The target is a BrnT family toxin from Pseudomonadota.

Target sequence: MELEYDHDKDVRNLAKHGVSLAEASRLESDTLLAWEDRRKHYGEPRMAGLALMNDRLYSVVHVERGARRRIISLRKANRREVNRYASEN

Starting minibinder sequence: GVGEKLDQIRQARDREEALRVFMTFSPADQRKVVEEMEANQGDPDLARHYKLIKVIYDYLASF

Structure prediction before any mutation:
């Protein structure tokens, strides 16, 4: 699986959340809880997910494009997302 | 007791199952289990589940 991202989006994600989209390569994929985002608005399916990175739960939004995964956003999970992860896993 | 709960964690097939089992414990037992897992990182059957359980436990306990 190859990761890609838009550099302008990466700059904005880093400014807003303190995390580069490149860090998504460090997500622990065996901990990923993922679902389809509401996506008819987007034109292609977006996946939302929660996974460990370092010692924290992170929220990631991405689009799958064959062998590539385009990272749209990455940030620390908030309280509701951690509760969801604990209850749904 | 706590020993039985640690055994349930050891027997979990993956980290999601271990977390699910952990979440069924009472808050008092959760605390004891996390303490024992932290003290026993030399046990691979506990160590592989510890990181996810610890992250979730610490976050939820902070409220």
């Amino acid at each position: 699986m190859e990761l890609e991202y838009d550099h302008d989006k990466d700059v904005r994600n880093l400014a807003k959340h303190g995390v580069s989209l490149a860090e998504a390569s460090r997500l622990e994929s065996d901990t990923l809880l993922a679902w389809e985002d509401r996506r008819k608005h987007y034109g292609e399916p977006r996946m939302a997910g929660l996974a460990l990175m370092n010692d924290r739960l992170y929220s990631v939004v991405h689009v799958e494009r064959g062998a590539r995964r385009r990272i749209i956003s990455l940030r620390k999970a908030n309280r509701r997302e951690v509760n969801r992860y604990a209850s749904e896993n | 007791g706590v020993g039985e709960k640690l055994d349930q964690i050891r027997q979990a097939r993956d980290r999601e199952e271990a977390l699910r089992v952990f979440m069924t414990f009472s808050p008092a037992d959760q605390r004891k289990v996390v303490e024992e897992m932290e003290a026993n990182q030399g046990d691979p059957d506990l160590a592989r589940h510890y990181k996810l359980i610890k992250v979730i436990y610490d976050y939820l306990a902070s409220f």

All structures and binding effects described here were computed, and none was measured.

## Design 1: V55I

V55I in the binder was predicted to reduce affinity for the target. The original valine, on binder helix 4, rested against target L52, D55 and R56. Isoleucine adds just one carbon, but the variant could not be placed reliably on the target, so the cause was unclear. The starting design remained the incumbent.

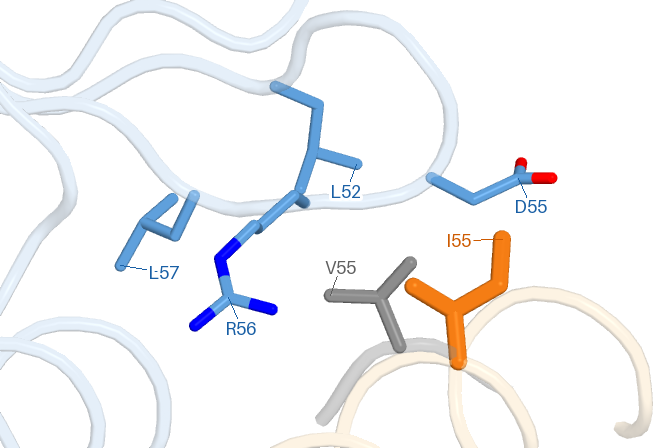
Binder V55I, with the old side chain in gray, the new one in orange, and target L52, D55, R56 and L57 in blue. Only one of the repeated predictions is pictured each time, with dashes for its possible hydrogen bonds; a bond that most other predictions lack is treated as absent in the text.

## Design 2: R15K

With R15K, the complex was expected to form about as readily as before. Binder R15, on helix 2, made salt bridges with target E28 and D30. Lysine keeps the positive charge that suits this acidic patch, though its modelled position was too uncertain to show whether the bridges survived. Arginine stayed.

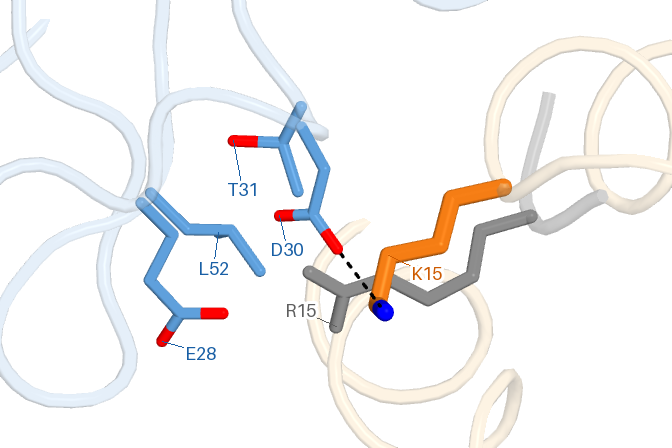
Binder R15K beside target E28, D30, T31 and L52.

## Design 3: R15N

The R15N variant was predicted to bind about as tightly as the incumbent. Asparagine is short and neutral, so it cannot reproduce the salt bridges to target E28 and D30. No dependable structure emerged, but the tie suggested that this charge was not essential to the starting design, which was retained.

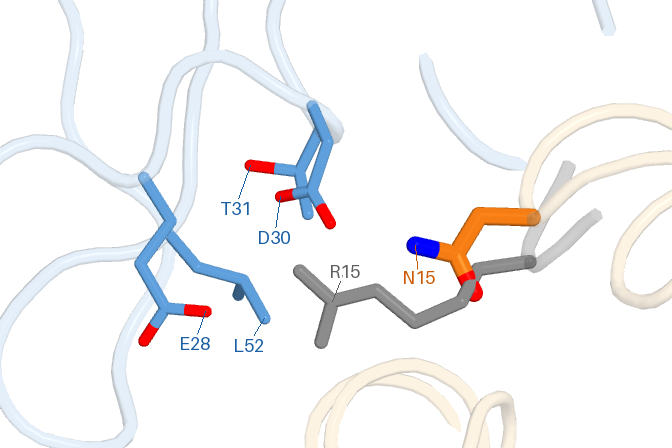
Binder R15N near target E28, D30, T31 and L52.

## Design 4: Y59Q

Carrying Y59Q, the binder formed a far stronger predicted interaction than the incumbent. The tyrosine on helix 4 had touched target R79 and V82 and hydrogen-bonded to the R79 backbone. Glutamine kept the V82 contact, settled against the target strand at R56 and L57, and hydrogen-bonded to the L57 backbone. A slim, flexible amide may suit this spot better than a ring.

Other contacts shifted too. Binder R15 traded its bridge to target E28 for a hydrogen bond to the D30 backbone, and binder L19 moved from target N89 to A86. Binder I56 gained target V82, while binder K51 lost target L52. This design became the incumbent.

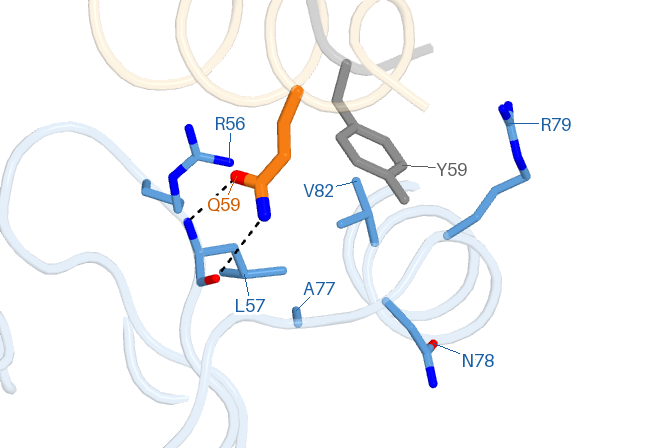
Binder Y59Q among target R56, L57, A77, N78, R79 and V82.

## Design 5: Q59H

Q59H gave a poorer predicted binder than the incumbent. Histidine still touched target V82, but lost R56, L57 and the backbone hydrogen bond. Its rigid ring probably could not follow glutamine's path to the strand. Elsewhere, binder R15 swapped its backbone bond for the old bridge to target E28, and binder L19 and F63 lost target A86 and N78, respectively. Glutamine was kept.

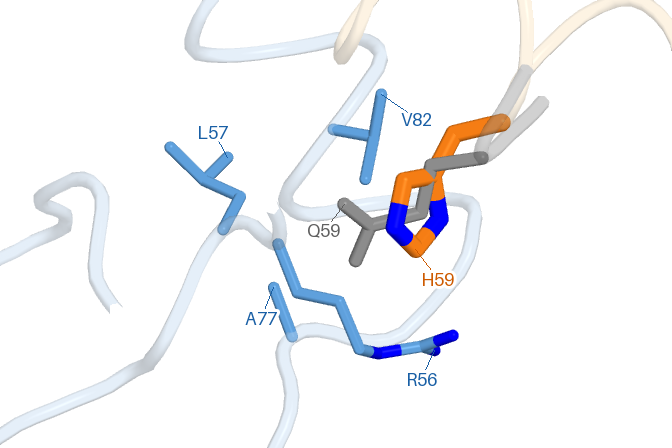
Binder Q59H with target R56, L57, A77 and V82.

## Design 6: R15K

On the Y59Q background, R15K was roughly neutral for computed affinity. Arginine had offered target D30 both a salt bridge and a backbone hydrogen bond, whereas lysine made only the bridge. The hydrogen bond therefore seemed to add little, and the incumbent was unchanged.

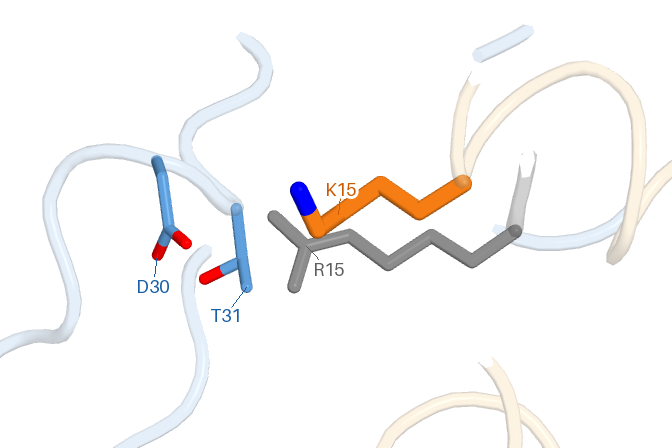
Binder R15K next to target D30 and T31.

## Design 7: I56M

After I56M, the complex was expected to form less readily. The isoleucine on binder helix 4 lay against V82 and Y85 of a target helix, while methionine contacted target L57 instead. Both side chains are hydrophobic, so the compact, branched shape of isoleucine was probably what suited that helix. The replacement was dropped.

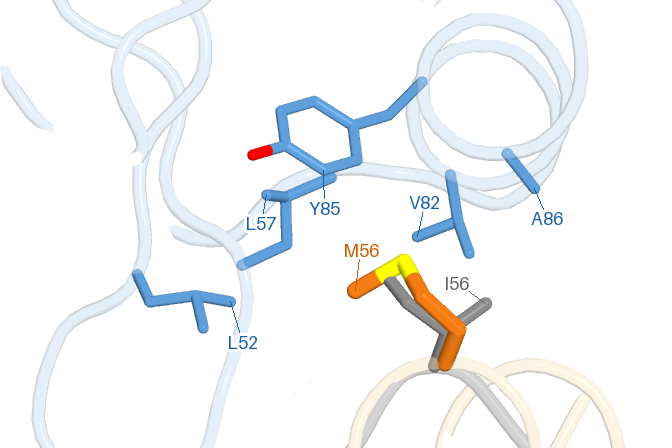
Binder I56M among target L52, L57, V82, Y85 and A86.

## Design 8: M23V

The M23V variant bound about as tightly as the incumbent in the prediction. From binder helix 2, methionine and valine each reached target A86. A short hydrophobic side chain was apparently enough to cover the alanine, but it brought no advantage, so methionine stayed.

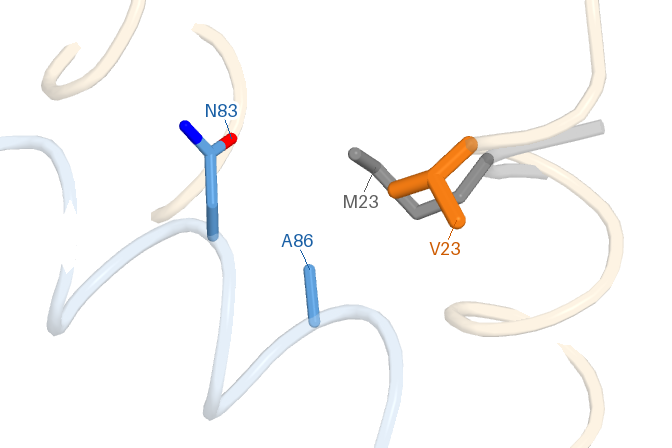
Binder M23V facing target N83 and A86.

## Design 9: I56T

With I56T, the modelled interaction was weaker than the incumbent's. Where isoleucine had fitted against target V82 and Y85, threonine only grazed L57, V82 and A86. It is branched like isoleucine but smaller and polar, and likely covered this hydrophobic surface poorly. A new hydrogen bond from binder R20 to target N89 did not compensate, and isoleucine was retained.

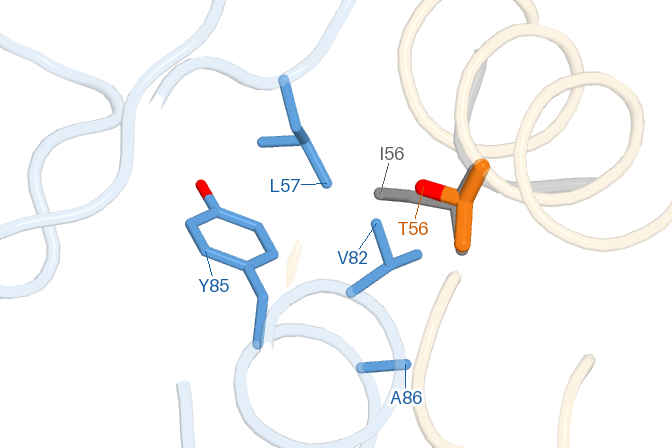
Binder I56T near target L57, V82, Y85 and A86.

## Design 10: V55Y

V55Y was predicted to make a far poorer binder than the incumbent. Valine had sat against target D55 and R56, and the tyrosine variant had no trustworthy bound arrangement. A large aromatic ring may not fit so close to the target strand, though there were no reliable contacts to confirm this. The incumbent stood.

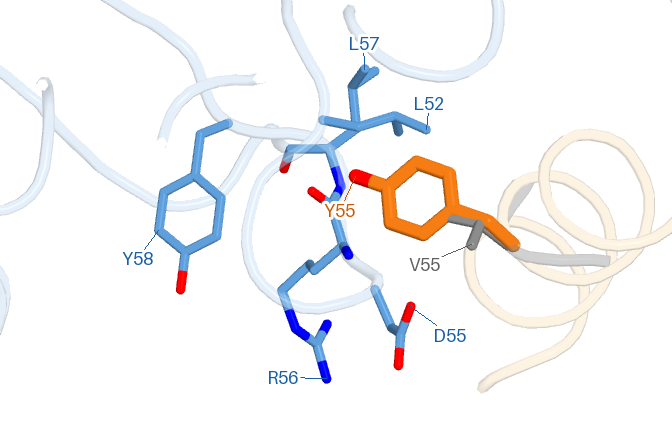
Binder V55Y, laid onto the earlier design's pose, with target L52, D55, R56, L57 and Y58.

## Design 11: K51R

K51R enhanced the binder's predicted affinity. The lysine on helix 4 had formed a salt bridge with target E28, and arginine kept it while also pairing with target D55. Its longer reach and broad guanidinium group plausibly let it span both acids. The new incumbent carried K51R+Y59Q.

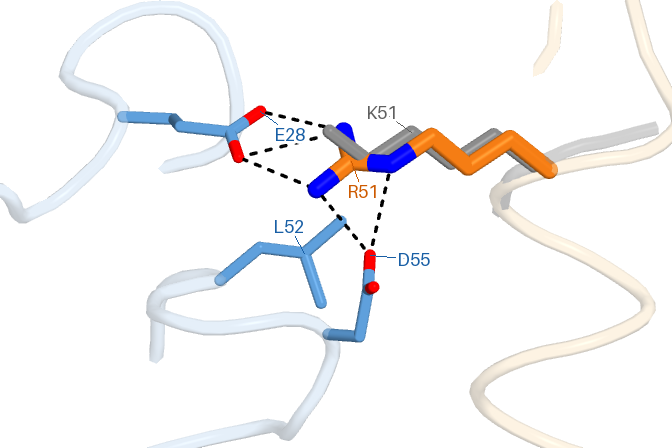
Binder K51R with target E28, L52 and D55.

## Design 12: L60M

With L60M, the complex was expected to form far less readily. Leucine, late in binder helix 4, contacted target V82, and methionine extended to R79 and N83 as well. Touching more residues did not help, perhaps because a flexible chain spread toward polar neighbors fitted the valine less snugly. Leucine was kept.

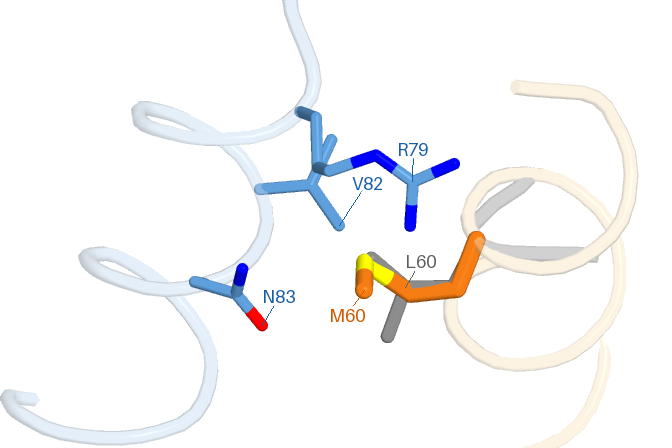
Binder L60M beside target R79, V82 and N83.

## Design 13: L60H

The L60H variant was predicted to bind far less tightly than the incumbent. Its placement on the target was uncertain, so no new contacts could be assigned. Chemically, a polar imidazole ring seemed a poor substitute for leucine against the methyl groups of target V82. The replacement was set aside.

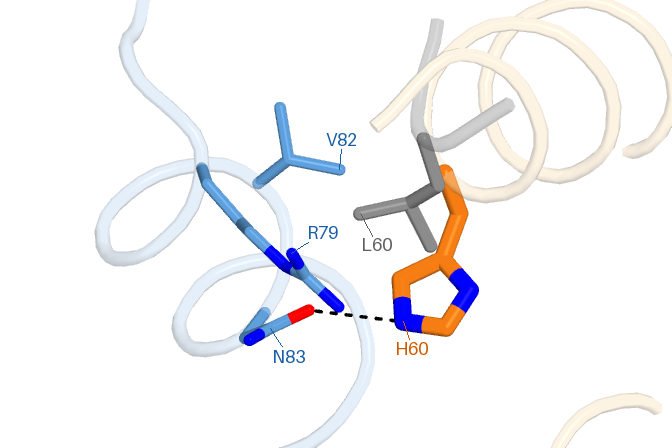
Binder L60H near target R79, V82 and N83.

## Design 14: V55I

Carrying V55I on top of K51R+Y59Q, the binder made a stronger computed interaction than the incumbent. Isoleucine preserved valine's contacts with target D55 and R56 and added target L52, a natural partner for an extra nonpolar carbon.

The same replacement had hurt the starting design, where valine already reached target L52. The intervening changes may have left a small gap for isoleucine to fill, though neither was tested alone with it. The incumbent became K51R+V55I+Y59Q.

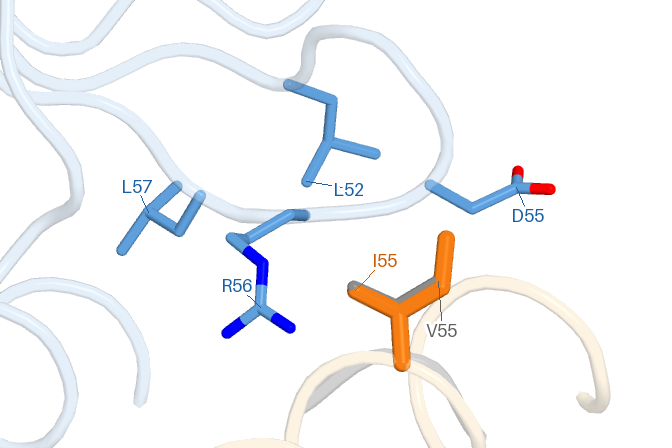
Binder V55I among target L52, D55, R56 and L57.

## Design 15: R15Y

R15Y sharply reduced predicted affinity. Tyrosine gave up the salt bridge and backbone hydrogen bond to target D30 and leaned on target Y85, while binder R20 lost its hydrogen bond to the target N89 backbone. Since neutral asparagine had been tolerated in the starting design, the bulky ring may have mattered more than the missing charge. Arginine stayed.

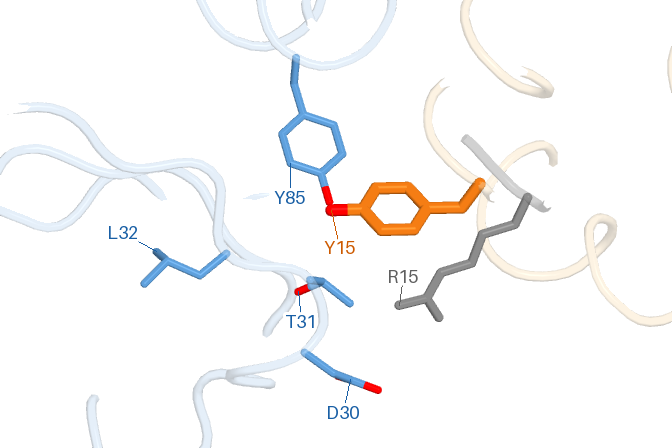
Binder R15Y with target D30, T31, L32 and Y85.

## Design 16: R51A

After R51A, the complex was expected to form less readily. Alanine lost the salt bridges to target E28 and D55 and made no lasting contact of its own. Binder R15 also lost its hydrogen bond to the target D30 backbone, and binder L52 parted from target L52. This supported the value of a long, positive side chain here, and the incumbent held.

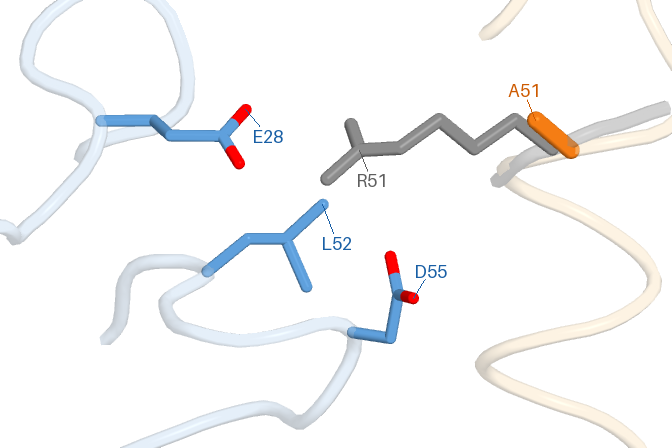
Binder R51A near target E28, L52 and D55.

## Design 17: L60W

The L60W variant bound less tightly than the incumbent in the prediction. Like methionine, tryptophan reached beyond target V82 to R79 and N83. Binder I56 shifted from target V82 to L57 and Y85, and binder Q59 gained a hydrogen bond to the target A77 backbone. The ring may have disturbed the fit around V82, although size alone could not explain why methionine and histidine cost more. Leucine remained.

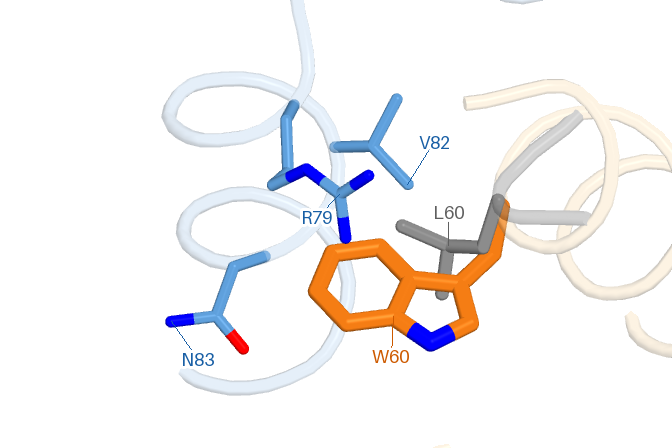
Binder L60W beside target R79, V82 and N83.

## Design 18: M23L

With M23L, the modelled interaction was far weaker than the incumbent's. Leucine touched target A86 just as methionine had, and the only contact lost was between binder R20 and target S87. That did little to explain so large a drop, especially as valine had been tolerated in an earlier background. Methionine was retained.

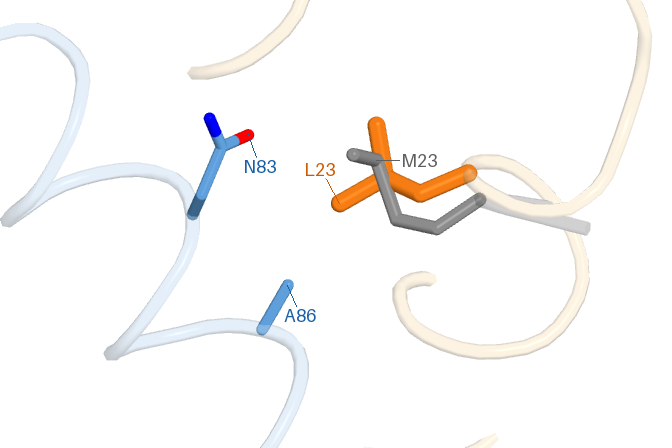
Binder M23L facing target N83 and A86.

## Design 19: Q59Y

Q59Y, which restored the starting residue, gave a far poorer predicted binder than the incumbent. Tyrosine kept glutamine's contacts with target R56, L57 and V82, including the L57 backbone hydrogen bond, and also touched A77 and bonded to its backbone. However, binder R20 lost target S87, and binder L52 lost target L52.

The L57 bond alone therefore could not account for glutamine's advantage. Making room for the ring may have compromised the fit elsewhere, and glutamine stayed.

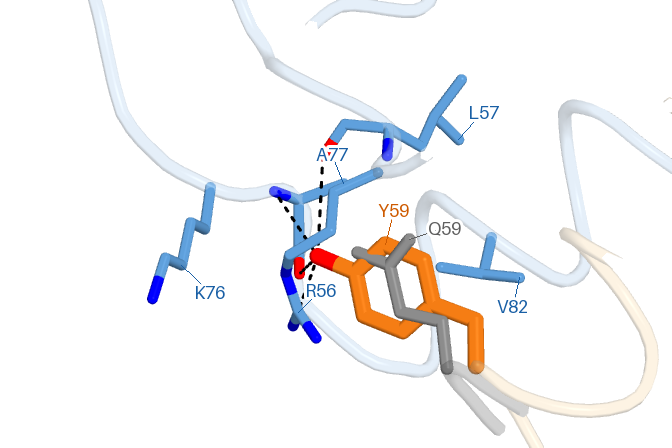
Binder Q59Y among target R56, L57, K76, A77 and V82.

## What the target wants

The best design overall was K51R+V55I+Y59Q, with a confidently modelled interface and far better predicted binding than the start.

Final sequence: GVGEKLDQIRQARDREEALRVFMTFSPADQRKVVEEMEANQGDPDLARHYRLIKIIYDQLASF

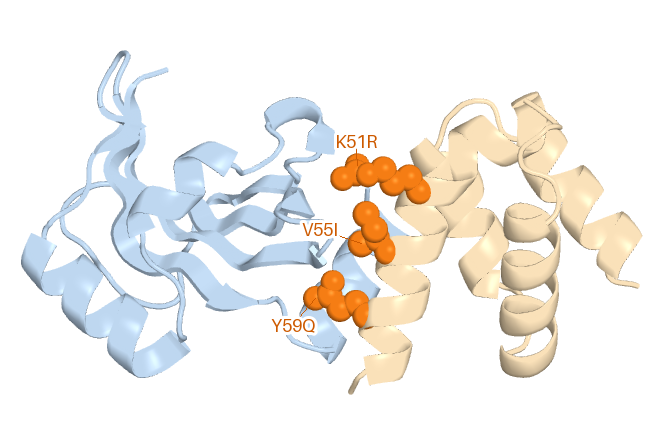
The whole final complex, with the target in pale blue, the binder in pale orange and the K51R+V55I+Y59Q side chains as orange spheres.

The predictions favored an interface built around binder helix 4. Glutamine at position 59, against target R56, L57 and V82, gave the largest gain, and both rings tried there did worse. Position 51 favored arginine, bridging target E28 and D55. Position 55 suited a branched aliphatic residue near target L52, with isoleucine preferred only once R51 and Q59 were present. Around target V82, binder I56 and L60 beat every longer, bulkier or more polar alternative tried.

On binder helix 2, position 15 accepted arginine or lysine near target D30, and asparagine in the starting design. Position 23 accepted methionine or valine against target A86. Binder E16, L19, R20, L52 and F63 also touched the target, but were never varied.

The predictions argued against aromatic rings at binder positions 15, 55, 59 and 60, alanine at 51, methionine at 56 or 60, threonine at 56 and leucine at 23. Overall, they favored side chains that fitted their neighbors over those that simply touched more of the target.